# Mutating a minibinder against a Candidatus Cloacimonadota transcriptional regulator

The target is a transcriptional regulator from Candidatus Cloacimonadota, possibly a single domain of it.

Target sequence: MPRIWRKRQERYRLEGQRCKSCGKPIFPKRLVCPYCGGRELEDELMPDTGKIITYTTVYVGPKFMLLETPYIIAVVELENGVRITTQLVDVAPEEVAIGKKVNIVFRKLQEEGKTGVIAYGYKAQLV

Starting binder: GPWQVVAAEFHSANRTIPVRGRVKNDASPEVRGERLIRMHARQLRDAGAFDDEAMSEAVRAHFFVVLTMVFGLSDRTAERIVEKVMREQQ

Backbone model:
């Protein structure tokens, strides 16, 4: 599930957790470990690099869509094994392949979404 | 008519699955979004996409992004719709 960061301006980092019972990293933050049910979770920053596991290219969308086509949504596996979903930006579809290395970047979402809420979200770029 | 074609390709390590759907501007964004991802989900199921957990994860994530970013639905509404549609494919 995509994560939208609101009101974070000083540091653009993936703030997650690690379960103290099973030791696995967790993103986004939760109340209960999704792997073992443990409730003792400590804060941990996620890596900002990873690789493309899967991706979807949308070529044709309805006129009322807010994203310009073609756009690319990817599942990225971070270096610690955590998987996130985000848009790949600054890339043509033919440049994308499973296994390619990416880094996470943060972008202001206002112009892309026109939501009326000032929001920051993470996206990914090919390295 | 007022139909708009929506076309996408879902990529995994082993294959690419094309999907196509039609959206008519005759209902709420919630109803239109659900109809679209349901059409895509059926095509993906028929292609065997959900036998692969990584592909299933990618599909759920893509549907969520489409519902929130394209159709403007709240996160809560989008999550509920994605869960509903994906459950229908089991």
């Amino acid at each position: 599930m995509p994560r939208i960061w609101r009101k974070r301006q000083e540091r653009y980092r993936l703030e997650g957790q690690r379960c103290k019972s099973c030791g696995k990293p967790i993103f986004p933050k939760r109340l209960v470990c999704p792997y073992c049910g443990g409730r003792e979770l400590e804060d941990e920053l996620m890596p900002d690099t990873g690789k493309i596991i899967t991706y979807t290219t949308v070529y044709v969308g309805p006129k009322f869509m807010l994203l310009e086509t073609p756009y690319i949504i990817a599942v990225v596996e971070l270096e610690n094994g955590v998987r996130i979903t985000t848009q790949l930006v600054d890339v043509a579809p033919e440049e994308v392949a499973i296994g390619k290395k990416v880094n996470i970047v943060f972008r202001k979402l206002q112009e892309e979404g026109k939501t009326g809420v000032i929001a920051y979200g993470y996206k990914a770029q090919l390295v | 008519g007022p139909w708009q074609v929506v076309a996408a390709e879902f990529h995994s390590a082993n294959r690419t699955i094309p999907v196509r759907g039609r959206v008519k501007n005759d209902a709420s964004p919630e109803v239109r979004g659900e109809r679209l991802i349901r059409m895509h989900a059926r095509q993906l199921r028929d292609a065997g996409a959900f036998d692969d957990e990584a592909m299933s994860e990618a599909v759920r994530a893509h549907f969520f992004v489409v519902l929130t970013m394209v159709f403007g639905l709240s996160d809560r509404t989008a999550e509920r719709i994605v869960e509903k549609v994906m459950r229908e494919q089991q």

All structures and changes in binding described here come from computation, not experiment.

## H11->L

Binder H11, on the first strand, lies against target Y55 and shares a backbone hydrogen bond with it. The leucine mutant is predicted to bind far worse, and no reliable bound structure emerges. Leucine could make the same backbone bond, so the loss of a polar side chain may be responsible.

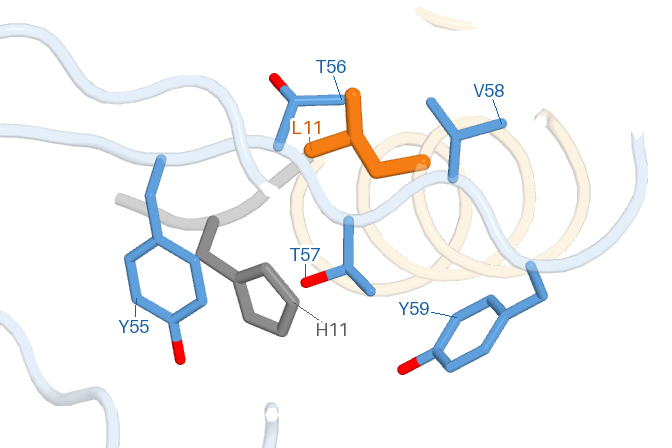
H11->L beside target Y55 through Y59, with the old side chain gray, the new one orange and target residues blue. In every panel, a dashed line is a polar contact in that particular model; some don't hold up in repeat predictions, and the text doesn't count them.

## H11->K

Lysine replaces the same histidine opposite target Y55. This mutant is predicted to bind far better and becomes the working design. K11 keeps both Y55 contacts while the binder shifts: its V65 reaches target Y71 and its V70 reaches target V60, as packing against target Y59, T54 and T56 is lost. A flexible, charged side chain may permit a better overall seating.

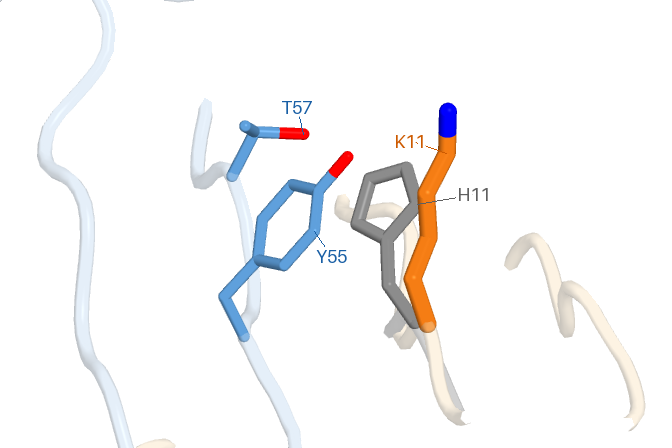
H11->K with target Y55 and T57.

## Q4->I + A13->L + E57->R

All three original residues only graze the target: Q4 at V60 and G61, A13 at I53 and I98, and E57 at V75, R83 and T85. Predicted to bind better, the mutant becomes the working design.

Binder I4 now meets target F64, and loop residue L13 meets target I98. On the binder's second helix, R57 lies against target V75 and R83 and hydrogen-bonds to the R83 backbone, while binder E53 gains a salt bridge to R83. Added hydrophobic contact and arginine's reach may both help, but their contributions cannot be separated.

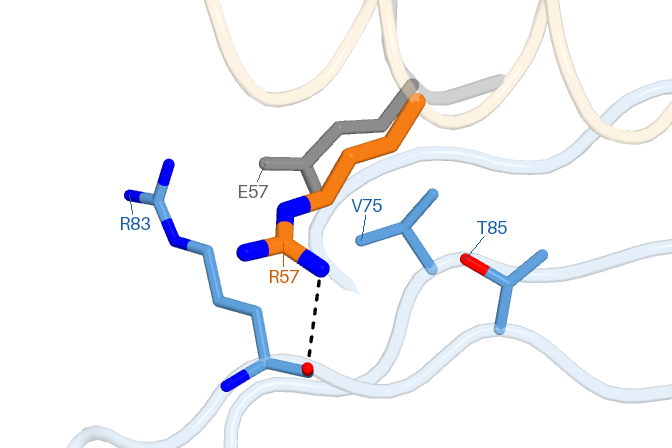
E57->R with target V75, R83 and T85.

## E9->R + R57->E + V65->F

Binder E9 pairs with the backbone of target T57, R57 engages target V75 and R83, and V65 touches target Y71 and I73. The combination is predicted to bind worse. Positions 9 and 65 keep their partners, but E57 lets go of target R83, and binder E53 loses its salt bridge. That disruption is a plausible cause.

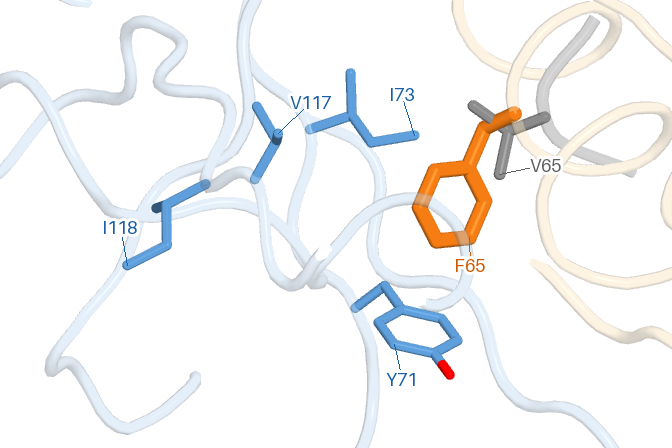
V65->F with target Y71, I73, V117 and I118.

## A8->L + K11->G + H62->Y

Binder A8 and H62 both rest on target V58, and K11 on target Y55. This mutant is predicted to bind much worse. The V58 contacts persist and Y62 adds target I73, but G11 keeps only its backbone bond, and binder L13 leaves target I98. Glycine may loosen the strand's end, though the two bulkier residues could also contribute.

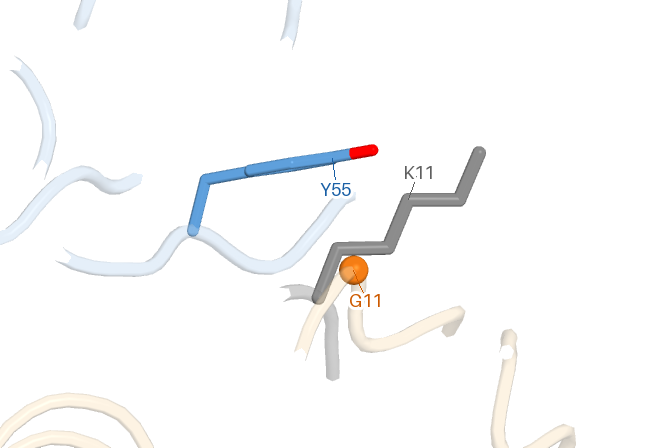
K11->G with target Y55.

## E9->I

Binder E9 makes a backbone hydrogen bond to target T57. With isoleucine, the design is predicted to bind far worse and cannot be placed reliably on the target. Isoleucine normally suits strands, and the backbone contact does not explain this result.

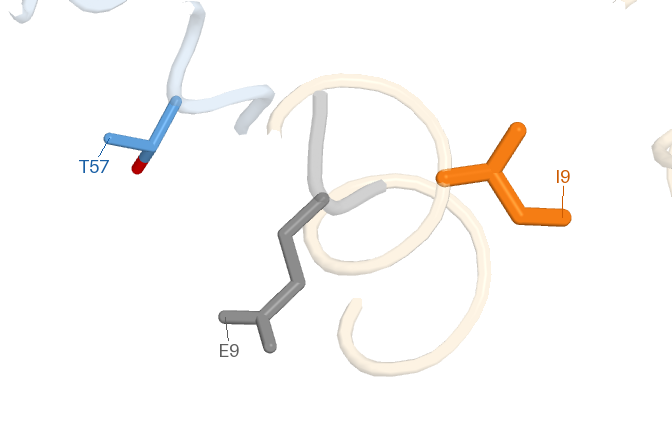
E9->I with target T57.

## F64->M

The binder's own F64, on the second helix, has no persistent target contact. The methionine mutant is predicted to bind about as well, and the working design keeps phenylalanine. M64 also finds no steady partner, which probably explains the tolerance.

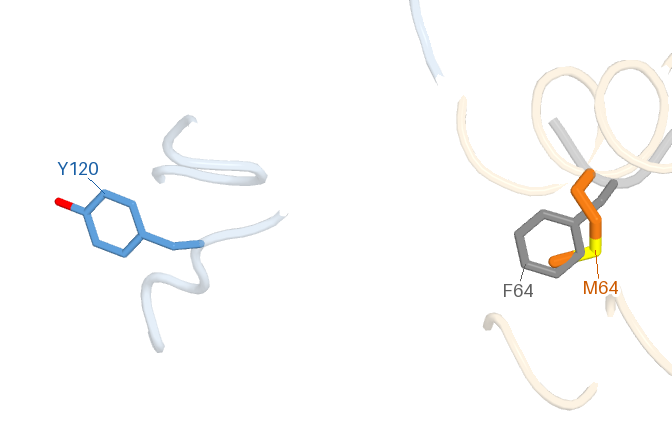
Binder F64->M with target Y120.

## A7->S + R32->M + R57->E

Binder A7 pairs with the backbone of target Y59, R32 has no lasting target partner, and R57 holds target V75 and R83. The mutant is predicted to bind worse. S7 preserves the pairing and M32 stays unengaged, while the contacts from positions 53 and 57 to target R83 vanish. Both reversions to E57 thus point toward arginine mattering, although neither isolates it.

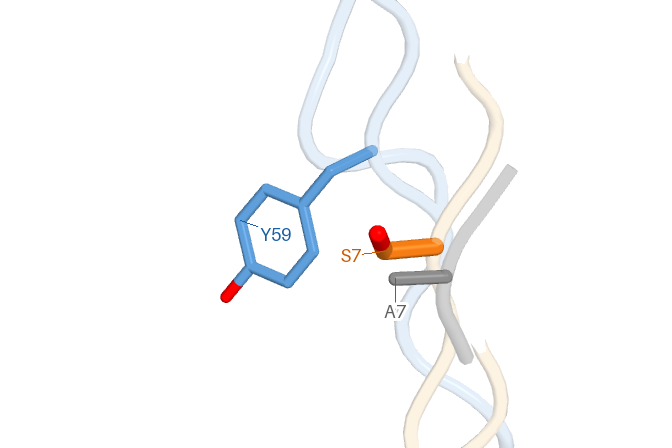
A7->S with target Y59.

## V6->L + F10->H + M69->L

Binder V6, F10 and M69 sit against target V60, T56 and L67, respectively. With all three replaced, the design is predicted to bind far worse. There is no dependable bound arrangement to inspect. A more polar ring at position 10 may hurt, as may either leucine's shape.

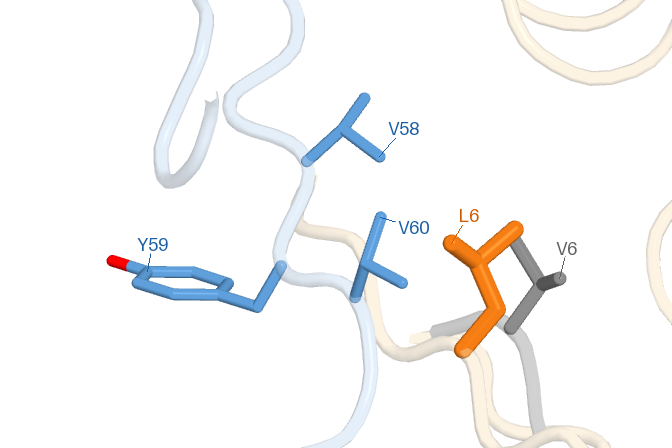
V6->L with target V58, Y59 and V60.

## L13->V + E53->D + M55->I

Binder L13 contacts target I98, E53 pairs with target R83, and M55 brushes target T54. This mutant is predicted to bind worse. D53 retains the salt bridge and I55 remains marginal, but V13 scarcely reaches I98, and packing on target F64 is lost. The shorter loop side chain may account for part of the decline.

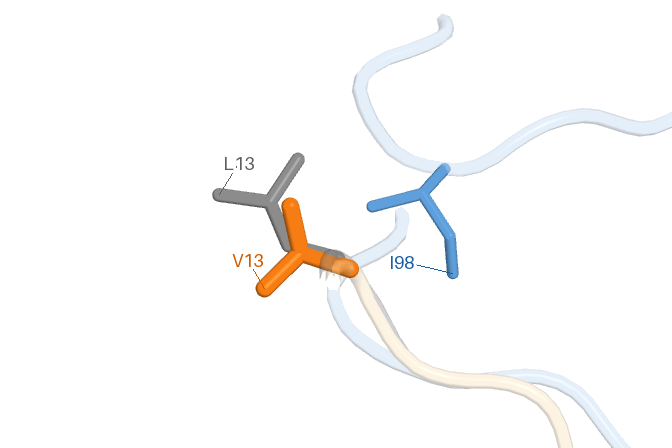
L13->V with target I98.

## F10->A

Binder F10 lies against target T56. Trimming it to alanine gives a mutant predicted to bind far worse. A10 hardly reaches T56, and binder I4 and V6 lose their packing farther along the strand. The ring may help seat the whole strand.

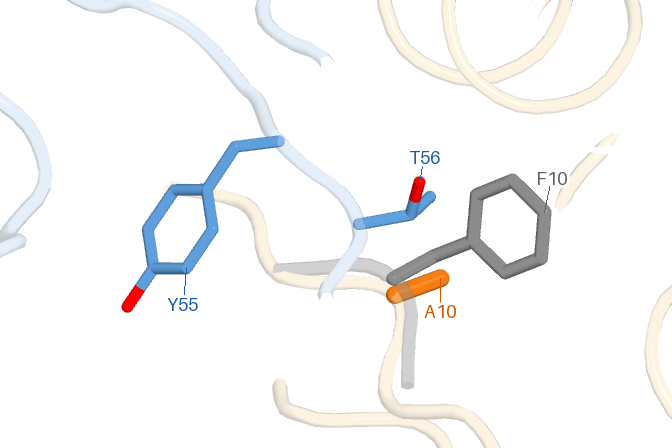
F10->A with target Y55 and T56.

## S12->H + L13->Y + R57->W

Binder S12 skims target I53, T54 and I98, L13 rests on I98, and R57 engages target V75 and R83. The result is predicted to bind much worse. H12 gains target T54, but Y13 only grazes I98. W57 keeps arginine's packing partners without its hydrogen bond, and binder E53's salt bridge disappears, suggesting that bulk cannot replace these polar contacts.

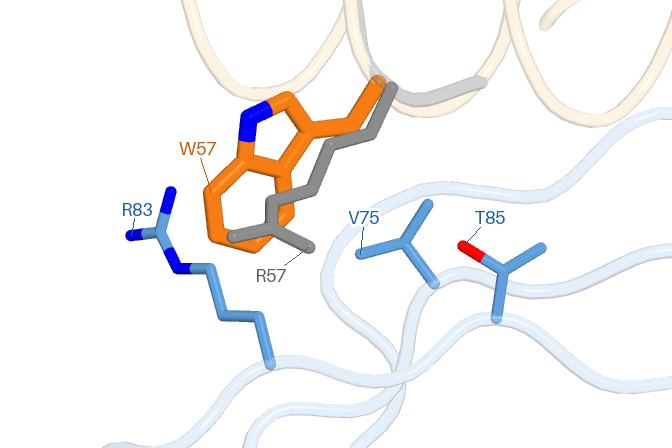
R57->W with target V75, R83 and T85.

## I4->M + K11->W + E53->V

Binder I4 touches target F64, K11 pairs with target Y55, and E53 bridges to target R83. This mutant is predicted to bind far worse, and its placement is uncertain. Valine cannot form the salt bridge and tryptophan may fit poorly beside Y55, but neither effect is isolated.

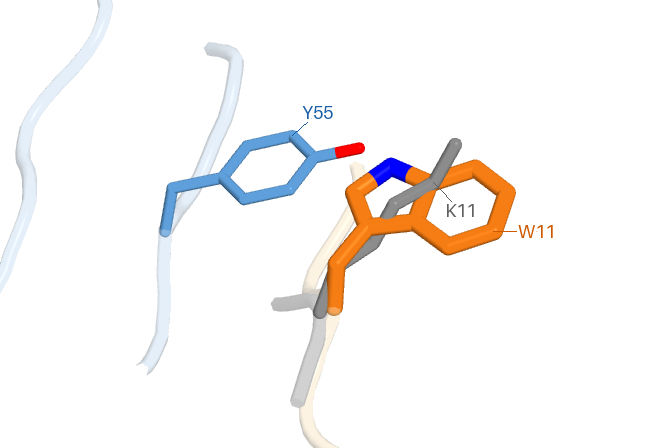
K11->W with target Y55.

## F10->L

Leucine takes the place of binder F10 against target T56. The mutant is predicted to bind much worse. L10 still touches T56, yet binder I4, V6 and L13 lose their packing. Hydrophobic contact alone seems insufficient here.

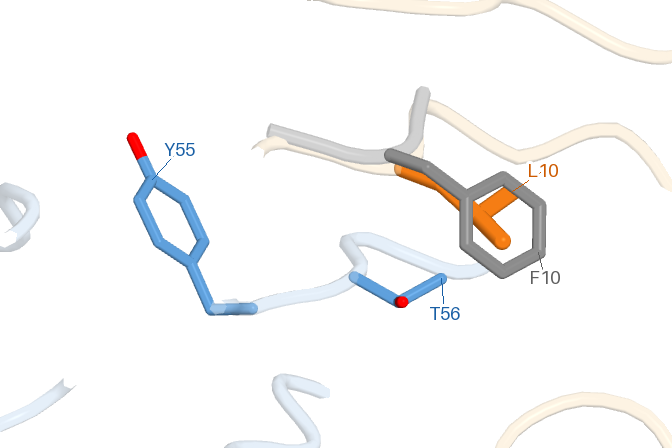
F10->L with target Y55 and T56.

## E9->Q + K11->E + L13->G

Binder E9 and K11 pair with target T57 and Y55, while L13 meets target I98. Together the mutations yield a design predicted to bind far worse. Q9 and E11 preserve the strand contacts, but G13 almost loses I98. The missing leucine, the altered strand charges or both could be responsible.

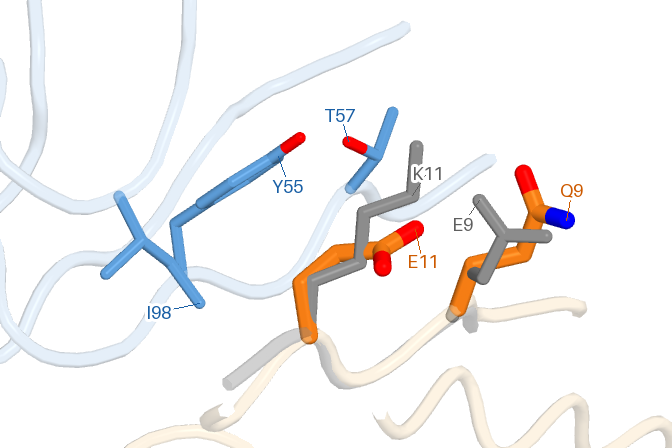
E9->Q + K11->E with target Y55, T57 and I98.

## A61->P

Binder A61, within the second helix, sits against target T85. The proline mutant is predicted to bind far worse. P61 keeps that contact, but binder R57 loses its hydrogen bond and lies close to the like charge of target R83. Proline lacks a backbone NH and probably distorts the helix.

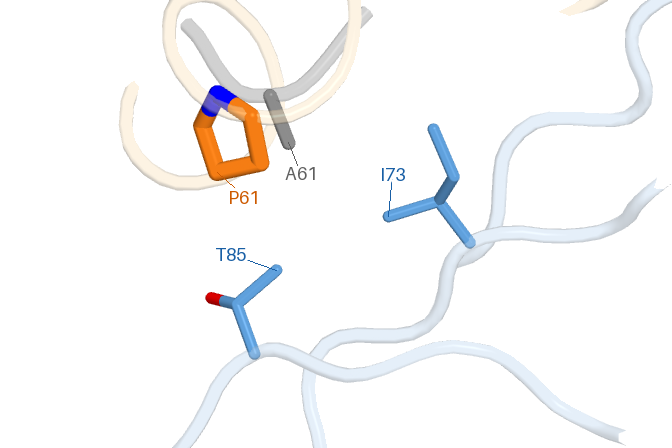
A61->P with target I73 and T85.

## F10->M

Methionine replaces the binder's F10 ring on target T56. This mutant is predicted to bind far worse. M10 maintains the contact, while binder I4, V6 and A54 lose theirs. Alanine, leucine and methionine all disturb positions 4 and 6, suggesting that phenylalanine's size and rigidity support packing some distance away.

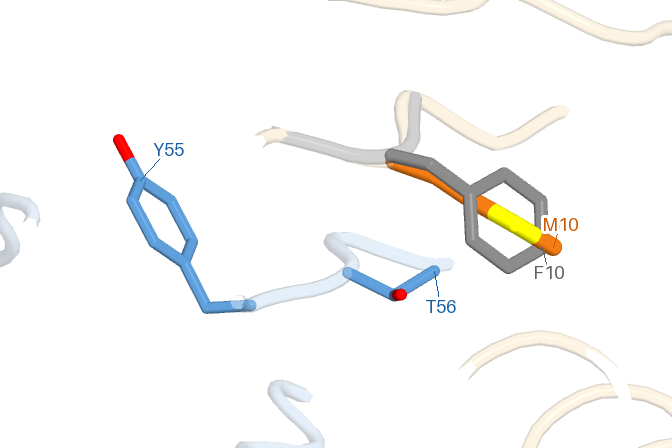
F10->M with target Y55 and T56.

## What the predictions favor

The best design carries Q4->I + H11->K + A13->L + E57->R. It is predicted to bind far better than the start, with a confidently modelled interface.

Final binder: GPWIVVAAEFKSLNRTIPVRGRVKNDASPEVRGERLIRMHARQLRDAGAFDDEAMSRAVRAHFFVVLTMVFGLSDRTAERIVEKVMREQQ

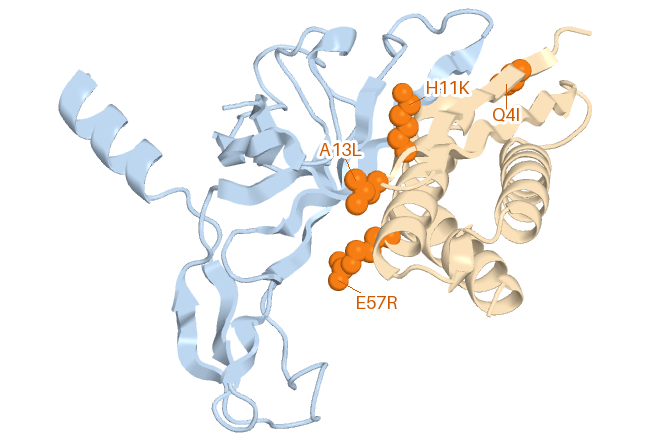
The final complex, with the target pale blue, the binder pale orange and the mutated side chains as orange spheres.

The predictions favor a binder strand whose positions 5, 7, 9 and 11 pair with the backbone of target G61, Y59, T57 and Y55. Single mutations give the clearest side-chain preferences: lysine at 11, phenylalanine at 10, and glutamate over isoleucine at 9. Evidence from combined mutations also supports hydrophobic residues at both ends, with I4 against target F64 and L13 reaching target I98.

On the binder's second helix, the models favor an acid at 53 and arginine at 57 around target R83, although neither is tested alone. Alanine suits position 61, and binder V65, M69 and V70 cover a hydrophobic patch formed by target V60, F64, L67, Y71 and I73. Binder position 64 tolerates methionine.

The predictions argue against leucine at 11, isoleucine at 9, nonaromatic replacements at 10 and proline at 61. Less certainly, they also disfavor shortening L13 or replacing R57 with glutamate or tryptophan.